Side-chain changes in a minibinder against a bacterial N-acetyltransferase

This site on an N-acetyltransferase from Pseudomonadota asks a binder to do two things at once: cover aliphatic and aromatic side chains, and accommodate the carboxylates among them, which are costly to strip of water without a partner. The binder here is a helical protein of 91 residues. All structures and binding outcomes are computer predictions, judged by a model's score for the interface, and none is measured.

Target sequence: MPLNSPAPSPFLVRPAAAADIDAIFHVRTSVRENALTGDELAALGITPASIHAAITAAPCAWVAERDGKVVGFAMADLPEDCLFAVFVLPEHEGQGVGRQLIQAGEAALFRHHPVIWLETDAASRAAAVYRHLGWTPAGDAGDGDVRLQKLRP

Starting binder: SREAVRYLKLFLFVLKNQGFSKEEAKELKEEFKEFIREFYEKGGLEPVEFDENLSIETVPDIAGEYIPLLFFPGSGKYNKRFLELLKEKRQ

A model of the two together, with the target as the first chain:
């Protein structure tokens, strides 16, 4: 932290609600790694209605909130034991937001599954975060991706 | 892998909802299956077995179940291929 900068304000991780959907899309389209545009998301069938359906069907999504703004989100596939999305706005990276989002997803997945998994770009900064959190390699997922797994503590 | 098979289901669901004809969807399905097979063969993974009866007519209509897969997969390899195939047929 620079000497003359104020400390970062605190953030809170909480379950996502329908009111968060626009902010979730903003975060998803603002990241630098694995980026998708709004048009690309729409072409893939990912719309506000699609996200609304997913989050109302199950407690599968979380947001990180700072100063009244959503700065990151995570989503899990609870039936398939997978943590499939963790995204943080670039200006909020490196401040523990991603870690707490990952931990929220882990807690939800471990309620029902003794082993959970994800796939990530093996060379990414996210891969290093997962390994620090105790995720371990579980196979080559091709095209530079690795499957990671974690056992319930 | 289970994820690769789920991505084929997702692709068919997207085609169904975007109004592709049966003939167009069948052609795109086979191209996407070939992409998956090449990927698995190249990576030395066990071959993926597909349900040959799976089509735009038989794919489950549960949008929420498939959305998680569209947001994430690592490098975005399936999403990139989806977008390529959609662009080719829309031209």
């Amino acid at each position: 932290m620079p000497l003359n900068s104020p400390a970062p304000s605190p953030f809170l991780v909480r379950p996502a609600a329908a009111a968060d959907i626009d902010a979730i899309f903003h975060v998803r389209t603002s990241v630098r790694e694995n980026a998708l545009t709004g048009d690309e998301l729409a072409a893939l069938g990912i719309t506000p209605a699609s996200i609304h359906a997913a989050i109302t069907a199950a407690p599968c999504a979380w947001v990180a909130e700072r100063d009244g703004k959503v700065v990151g989100f995570a989503m899990a596939d609870l039936p398939e034991d997978c943590l499939f999305a963790v995204f943080v706005l670039p200006e909020h990276e490196g401040q523990g937001v991603g870690r707490q989002l990952i931990q929220a997803g882990e807690a939800a997945l471990f309620r029902h599954h003794p082993v959970i998994w994800l796939e990530t770009d093996a060379a990414s900064r996210a891969a290093a975060v997962y390994r620090h959190l105790g995720w371990t390699p579980a196979g080559d997922a091709g095209d530079g991706d690795v499957r990671l797994q974690k056992l319930r503590p | 892998s289970r994820e690769a098979v789920r991505y084929l289901k997702l692709f068919l669901f997207v085609l169904k909802n975007q109004g592709f004809s049966k003939e167009e969807a069948k052609e795109l399905k086979e191209e996407f299956k070939e992409f998956i097979r090449e990927f698995y063969e190249k990576g030395g993974l066990e071959p993926v077995e597909f349900d040959e009866n799976l089509s735009i007519e038989t794919v489950p209509d549960i949008a929420g179940e498939y959305i998680p897969l569209l947001f994430f997969p690592g490098s975005g390899k399936y999403n990139k291929r989806f977008l390529e195939l959609l662009k080719e047929k829309r031209q």

Each round modifies the parent, meaning the best design so far. Round 1 makes the change R2K in the binder's first helix, and predicted binding is weaker. The arginine forms a salt bridge with target E80, whereas the lysine variant cannot be placed reliably. Keeping the positive charge is evidently not enough.

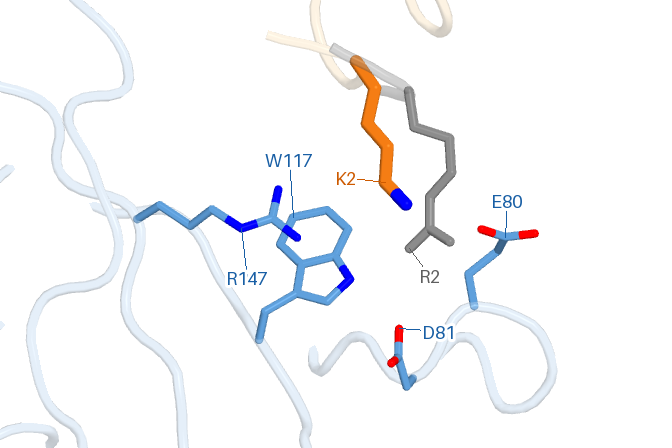
R2K near target E80, D81, W117 and R147, with the old side chain gray, the new one orange and target residues blue. Dashes in these pictures mark polar contacts in a single prediction; the text follows the consensus of the predictions, so the two can differ.

Round 2 tries R2H, and the score is essentially unchanged. Histidine gives up the bridge to target E80 and only grazes W117, while binder P68 finds target A54 and M75. The bridge therefore seems dispensable, and its loss alone would not explain the lysine result. The parent keeps R2.

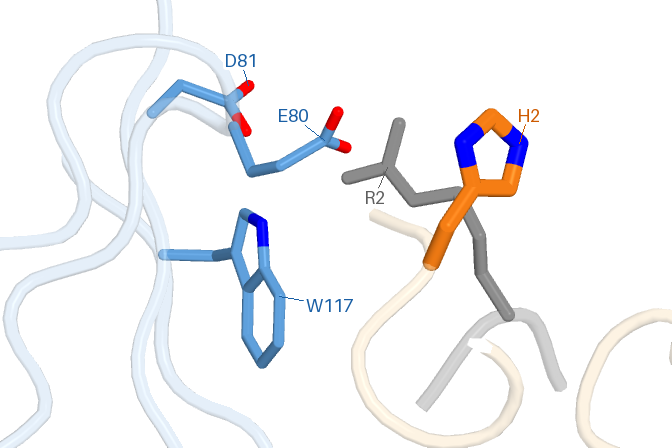
R2H beside target E80, D81 and W117.

In round 3, G64P in helix 3 is predicted to improve binding. Glycine lightly brushes target A54, and proline does little more with S50 and A53. Nearby, however, binder E65 settles against target A53 and A57, and binder I67 trades target S50 for G45, although helix 1 loses some contact. Proline may help by restricting a flexible stretch of backbone. This variant becomes the parent.

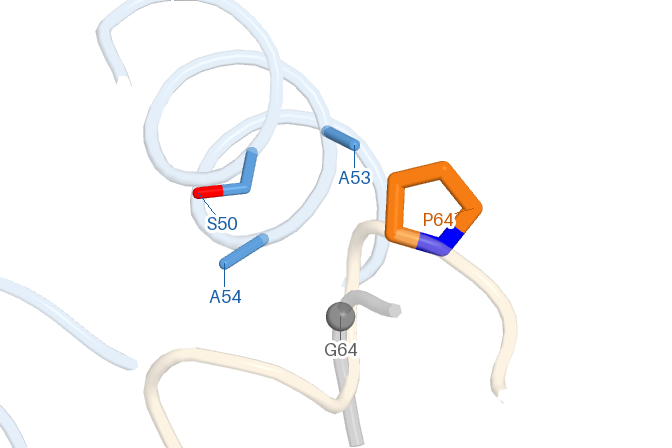
G64P with target S50, A53 and A54.

Round 4 changes the next residue, E65L, at a large predicted loss. The glutamate lies against target A53 and A57, which might seem good partners for leucine, yet the variant has no dependable binding geometry. The contacts do not reveal why.

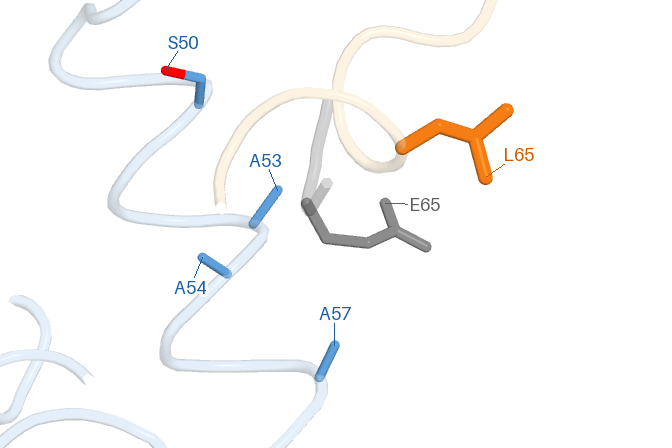
E65L, overlaid on the parent's pose, near target S50, A53, A54 and A57.

With R6Q in round 5, predicted binding is much weaker. This helix 1 arginine pairs with target D77, and with neutral glutamine the binder's placement becomes uncertain. The charge pair plausibly helps to orient the helix, and R6 stays.

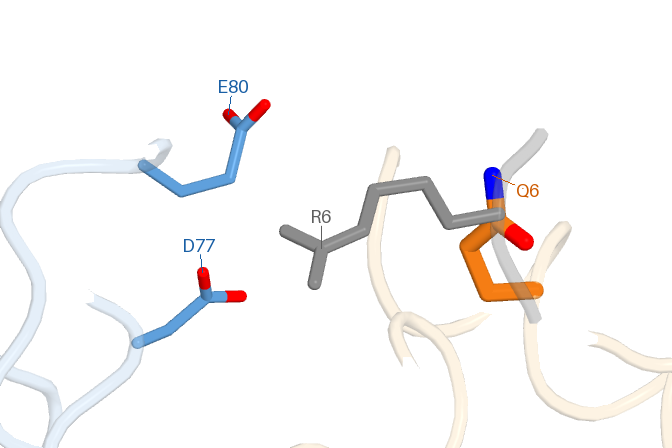
R6Q alongside target D77 and E80.

Round 6 puts P73E into the loop after helix 3, and the variant is inferior by the score. Proline skims target N34 and F84. Glutamate gains a backbone hydrogen bond to N34 but brings its charge close to target E33, and the binder shifts, pulling its E65 away from the target alanines. Repulsion and a looser loop could both contribute.

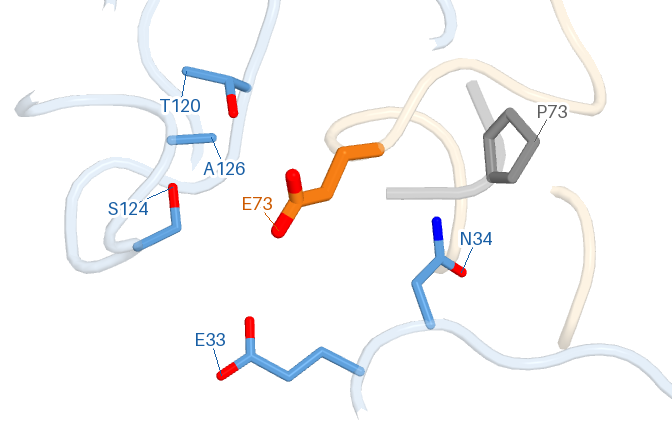
P73E, with the parent overlaid on the new pose, near target E33, N34 and T120.

P68T, in round 7, is predicted to impair binding severely. In helix 3, the proline rests against target S50 and I51, while threonine meets F84 instead. Binder L70 and F71 gain contacts, but E65 and I67 lose those acquired in round 3. The proline ring probably helps set how this helix sits on the target.

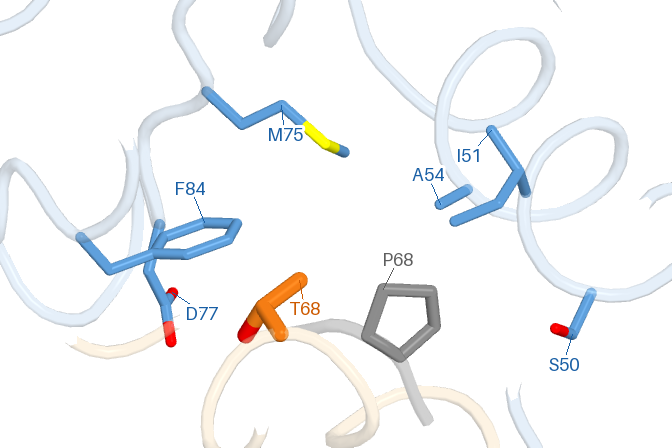
P68T among target S50, I51, M75, D77 and F84.

Round 8 returns to helix 1 with E3L, and predicted binding is stronger. Glutamate lies against target W117, whereas leucine only just reaches E119. Elsewhere, binder F39 forms a backbone-to-backbone hydrogen bond with target D143, binder K42 contacts the same aspartate, and binder K77 pairs with target D121. Since E3 sits near target E119 in the starting model, the benefit may come from removing a negative charge. L3 joins P64 in the parent.

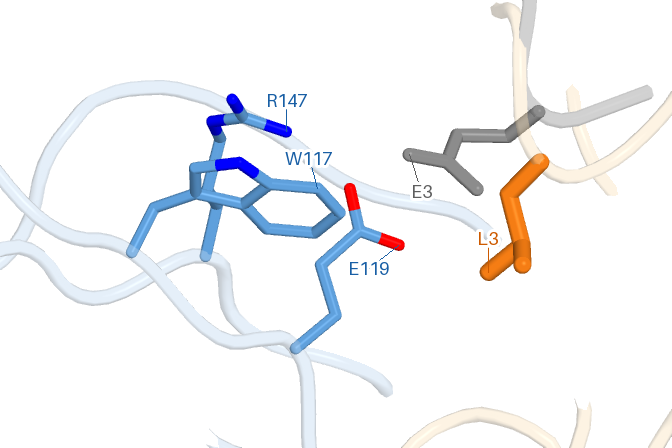
E3L with target W117, E119 and R147.

Round 9 tests G43N in helix 2, and the result is far inferior by the score. Glycine makes glancing contact along the target loop from D140 to D143. Asparagine presses on G142, and binder F39, K42 and L45 lose interactions with that loop. In this pose, the added side chain seems to disturb a close approach.

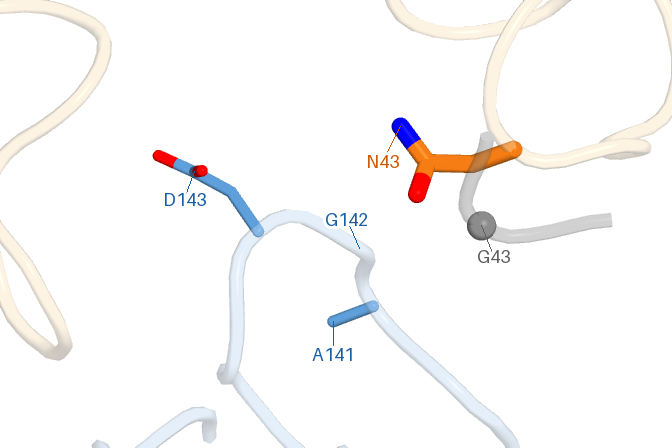
G43N beside target A141, G142 and D143.

In round 10, L86I in helix 4 leaves predicted binding about level. Leucine is at the fringe of target A43, and isoleucine has no consistent partner. A salt bridge from binder K87 to target E40 also disappears, while binder L3 gains target W117. The position looks peripheral, and the parent is retained.

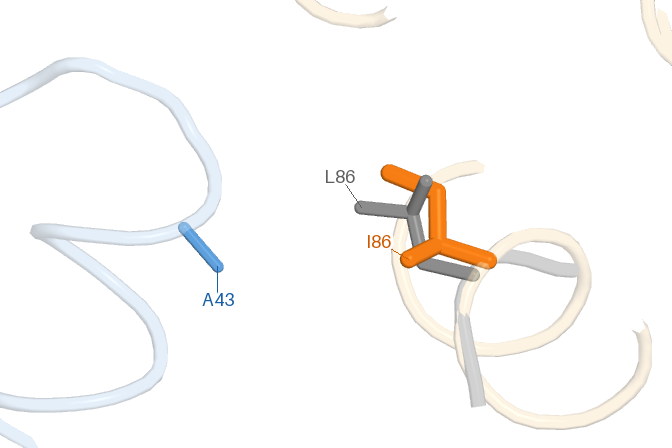
L86I near target A43.

Round 11 makes F72D in the loop after helix 3, and predicted binding falls sharply. Phenylalanine has only marginal contact with target F84. Aspartate makes a backbone hydrogen bond to target N34, but the binder moves and helix 3 loses contacts with target G45, I51 and A57. Another carboxylate is probably unwelcome on so acidic a surface.

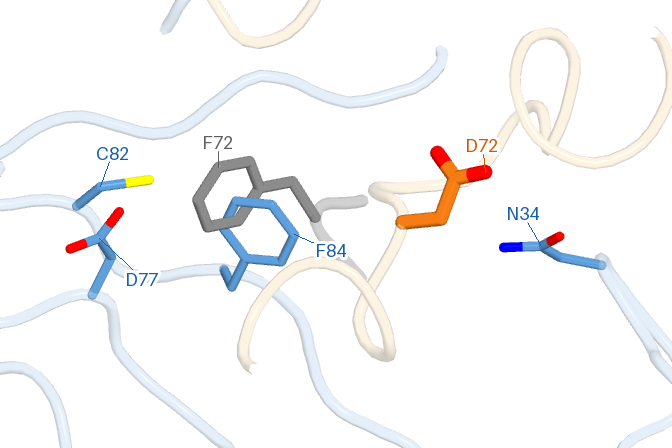
F72D with target N34, D77, C82 and F84.

Round 12 combines G43N, L70V, F72R and F82I, for a large predicted gain. The binder adopts a shifted pose. Its R72 makes the backbone hydrogen bond to target N34 that aspartate also makes, and adds a salt bridge to E119. Binder V70 nestles against target L44 and I46, where leucine has no stable contact, and I82 keeps the phenylalanine's contact with target L44. Binder N43 still meets target G142, but now hydrogen bonds to both the backbone and side chain of D143.

Charge pairing and hydrophobic fit both look better, though no single change can take the credit. G43N alone is a large predicted loss, so its fit appears to depend on the accompanying changes. All four pass into the parent.

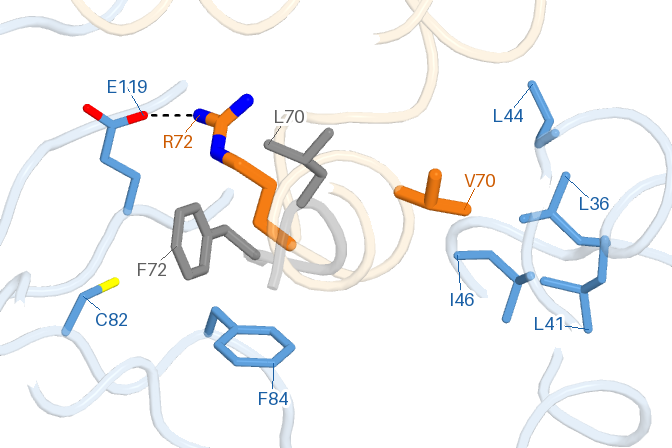
F72R and L70V with target L44, I46, F84 and E119.

After V70H in round 13, predicted binding is far weaker. Histidine keeps valine's contacts with target L44 and I46 and even adds a hydrogen bond to the L44 backbone. However, binder R6 loses its bridge to target D77, and binder N43 its bond to the target D143 backbone. Fitting a larger, polar ring here seems to cost interactions farther away.

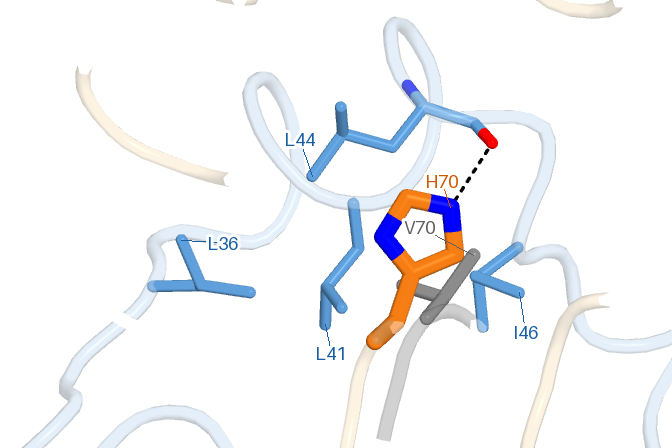
V70H among target L36, L41, L44 and I46.

Round 14 introduces L83K in helix 4, which is predicted to impair binding. Leucine lies across target E40 and L44, and lysine replaces that packing with a salt bridge to E40. The ion pair apparently does not repay the lost hydrophobic contact.

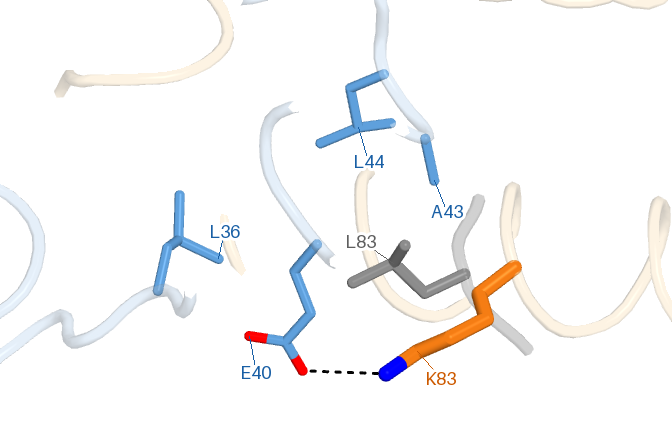
L83K beside target L36, E40, A43 and L44.

Round 15 brings together I67P, R72G, K77P and N79I, and is much inferior by the score. Proline at 67 keeps target I46 and F84 but loses S50, I51 and M75. Binder G72 and P77 forfeit the bridges to target E119 and D145 respectively, while I79 touches target L36 and L44 just as asparagine does. The pose also moves. Lost packing and lost charge pairs are likely causes, but their shares cannot be separated.

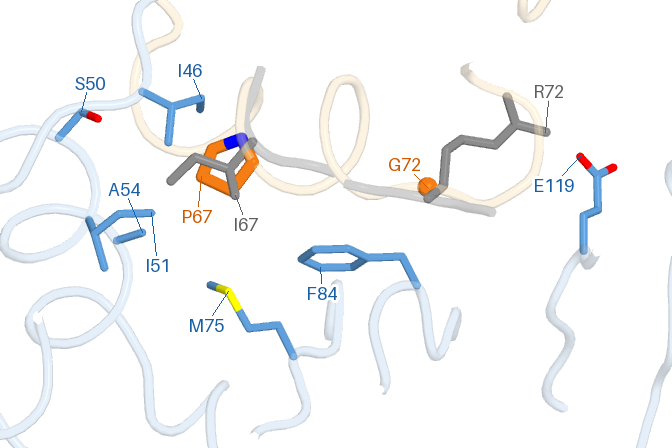
I67P and R72G with target I46, S50, I51, M75, F84 and E119.

In round 16, V14F, Y66I, F71W and S75H together give a large predicted loss. Locally, each looks reasonable. Binder F14 retains target L44, I66 turns a faint contact into packing against target G45 and I46, and H75 hydrogen bonds to target D145 in place of N34. W71 reaches target I24, F25 and L41 but leaves A85 and F87. Meanwhile the binder is displaced, losing its links from R6 to target D77 and from N43 to the target D143 backbone. Added bulk may be responsible, though no change is tested alone.

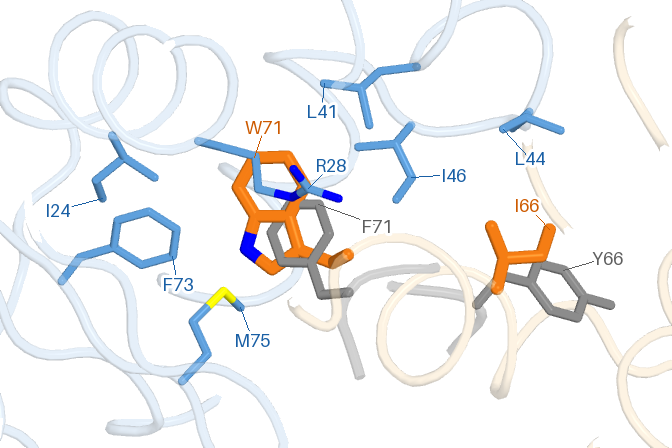
F71W and Y66I with target I24, R28, L41, I46, F73 and M75.

The best design overall is the round 12 variant, carrying E3L, G43N, G64P, L70V, F72R and F82I. It is far superior to the start by the score, and its interface is modelled with confidence.

Final binder: SRLAVRYLKLFLFVLKNQGFSKEEAKELKEEFKEFIREFYEKNGLEPVEFDENLSIETVPDIAPEYIPLVFRPGSGKYNKRILELLKEKRQ

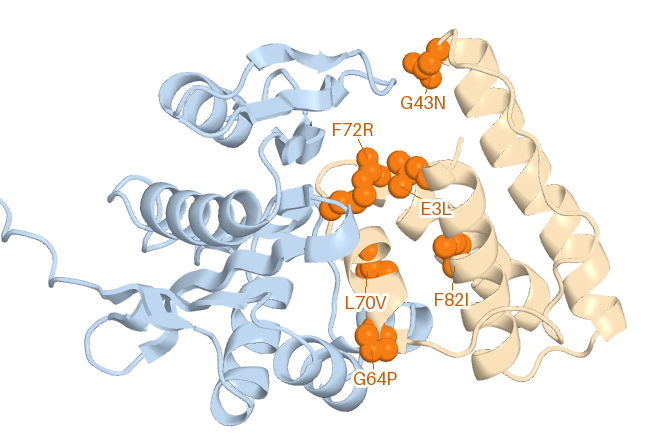
The final complex, with the target pale blue, the binder pale orange and side chains that differ from the start as orange spheres.

For this target, the predictions favor a hydrophobic center on binder helix 3. I67 and F71 cover target I46, I51, M75 and F84, supported by prolines at binder positions 64 and 68 and glutamate at 65. Target L44 is best surrounded by aliphatic side chains, here V14, V70, I82 and L83. Around this center, basic binder residues meet target acids: R6 with D77, R72 with E119, K77 with D145 and, less critically, R2 with E80. Binder N43 adds hydrogen bonds to target D143 when the pose allows.

The predictions disfavor acidic side chains at binder positions 3, 72 and 73, glutamine in place of R6, a bulky polar ring at 70, and exchanging packing for charge at 83. An extra local contact is expected to be worth little if making it unseats the rest of the interface.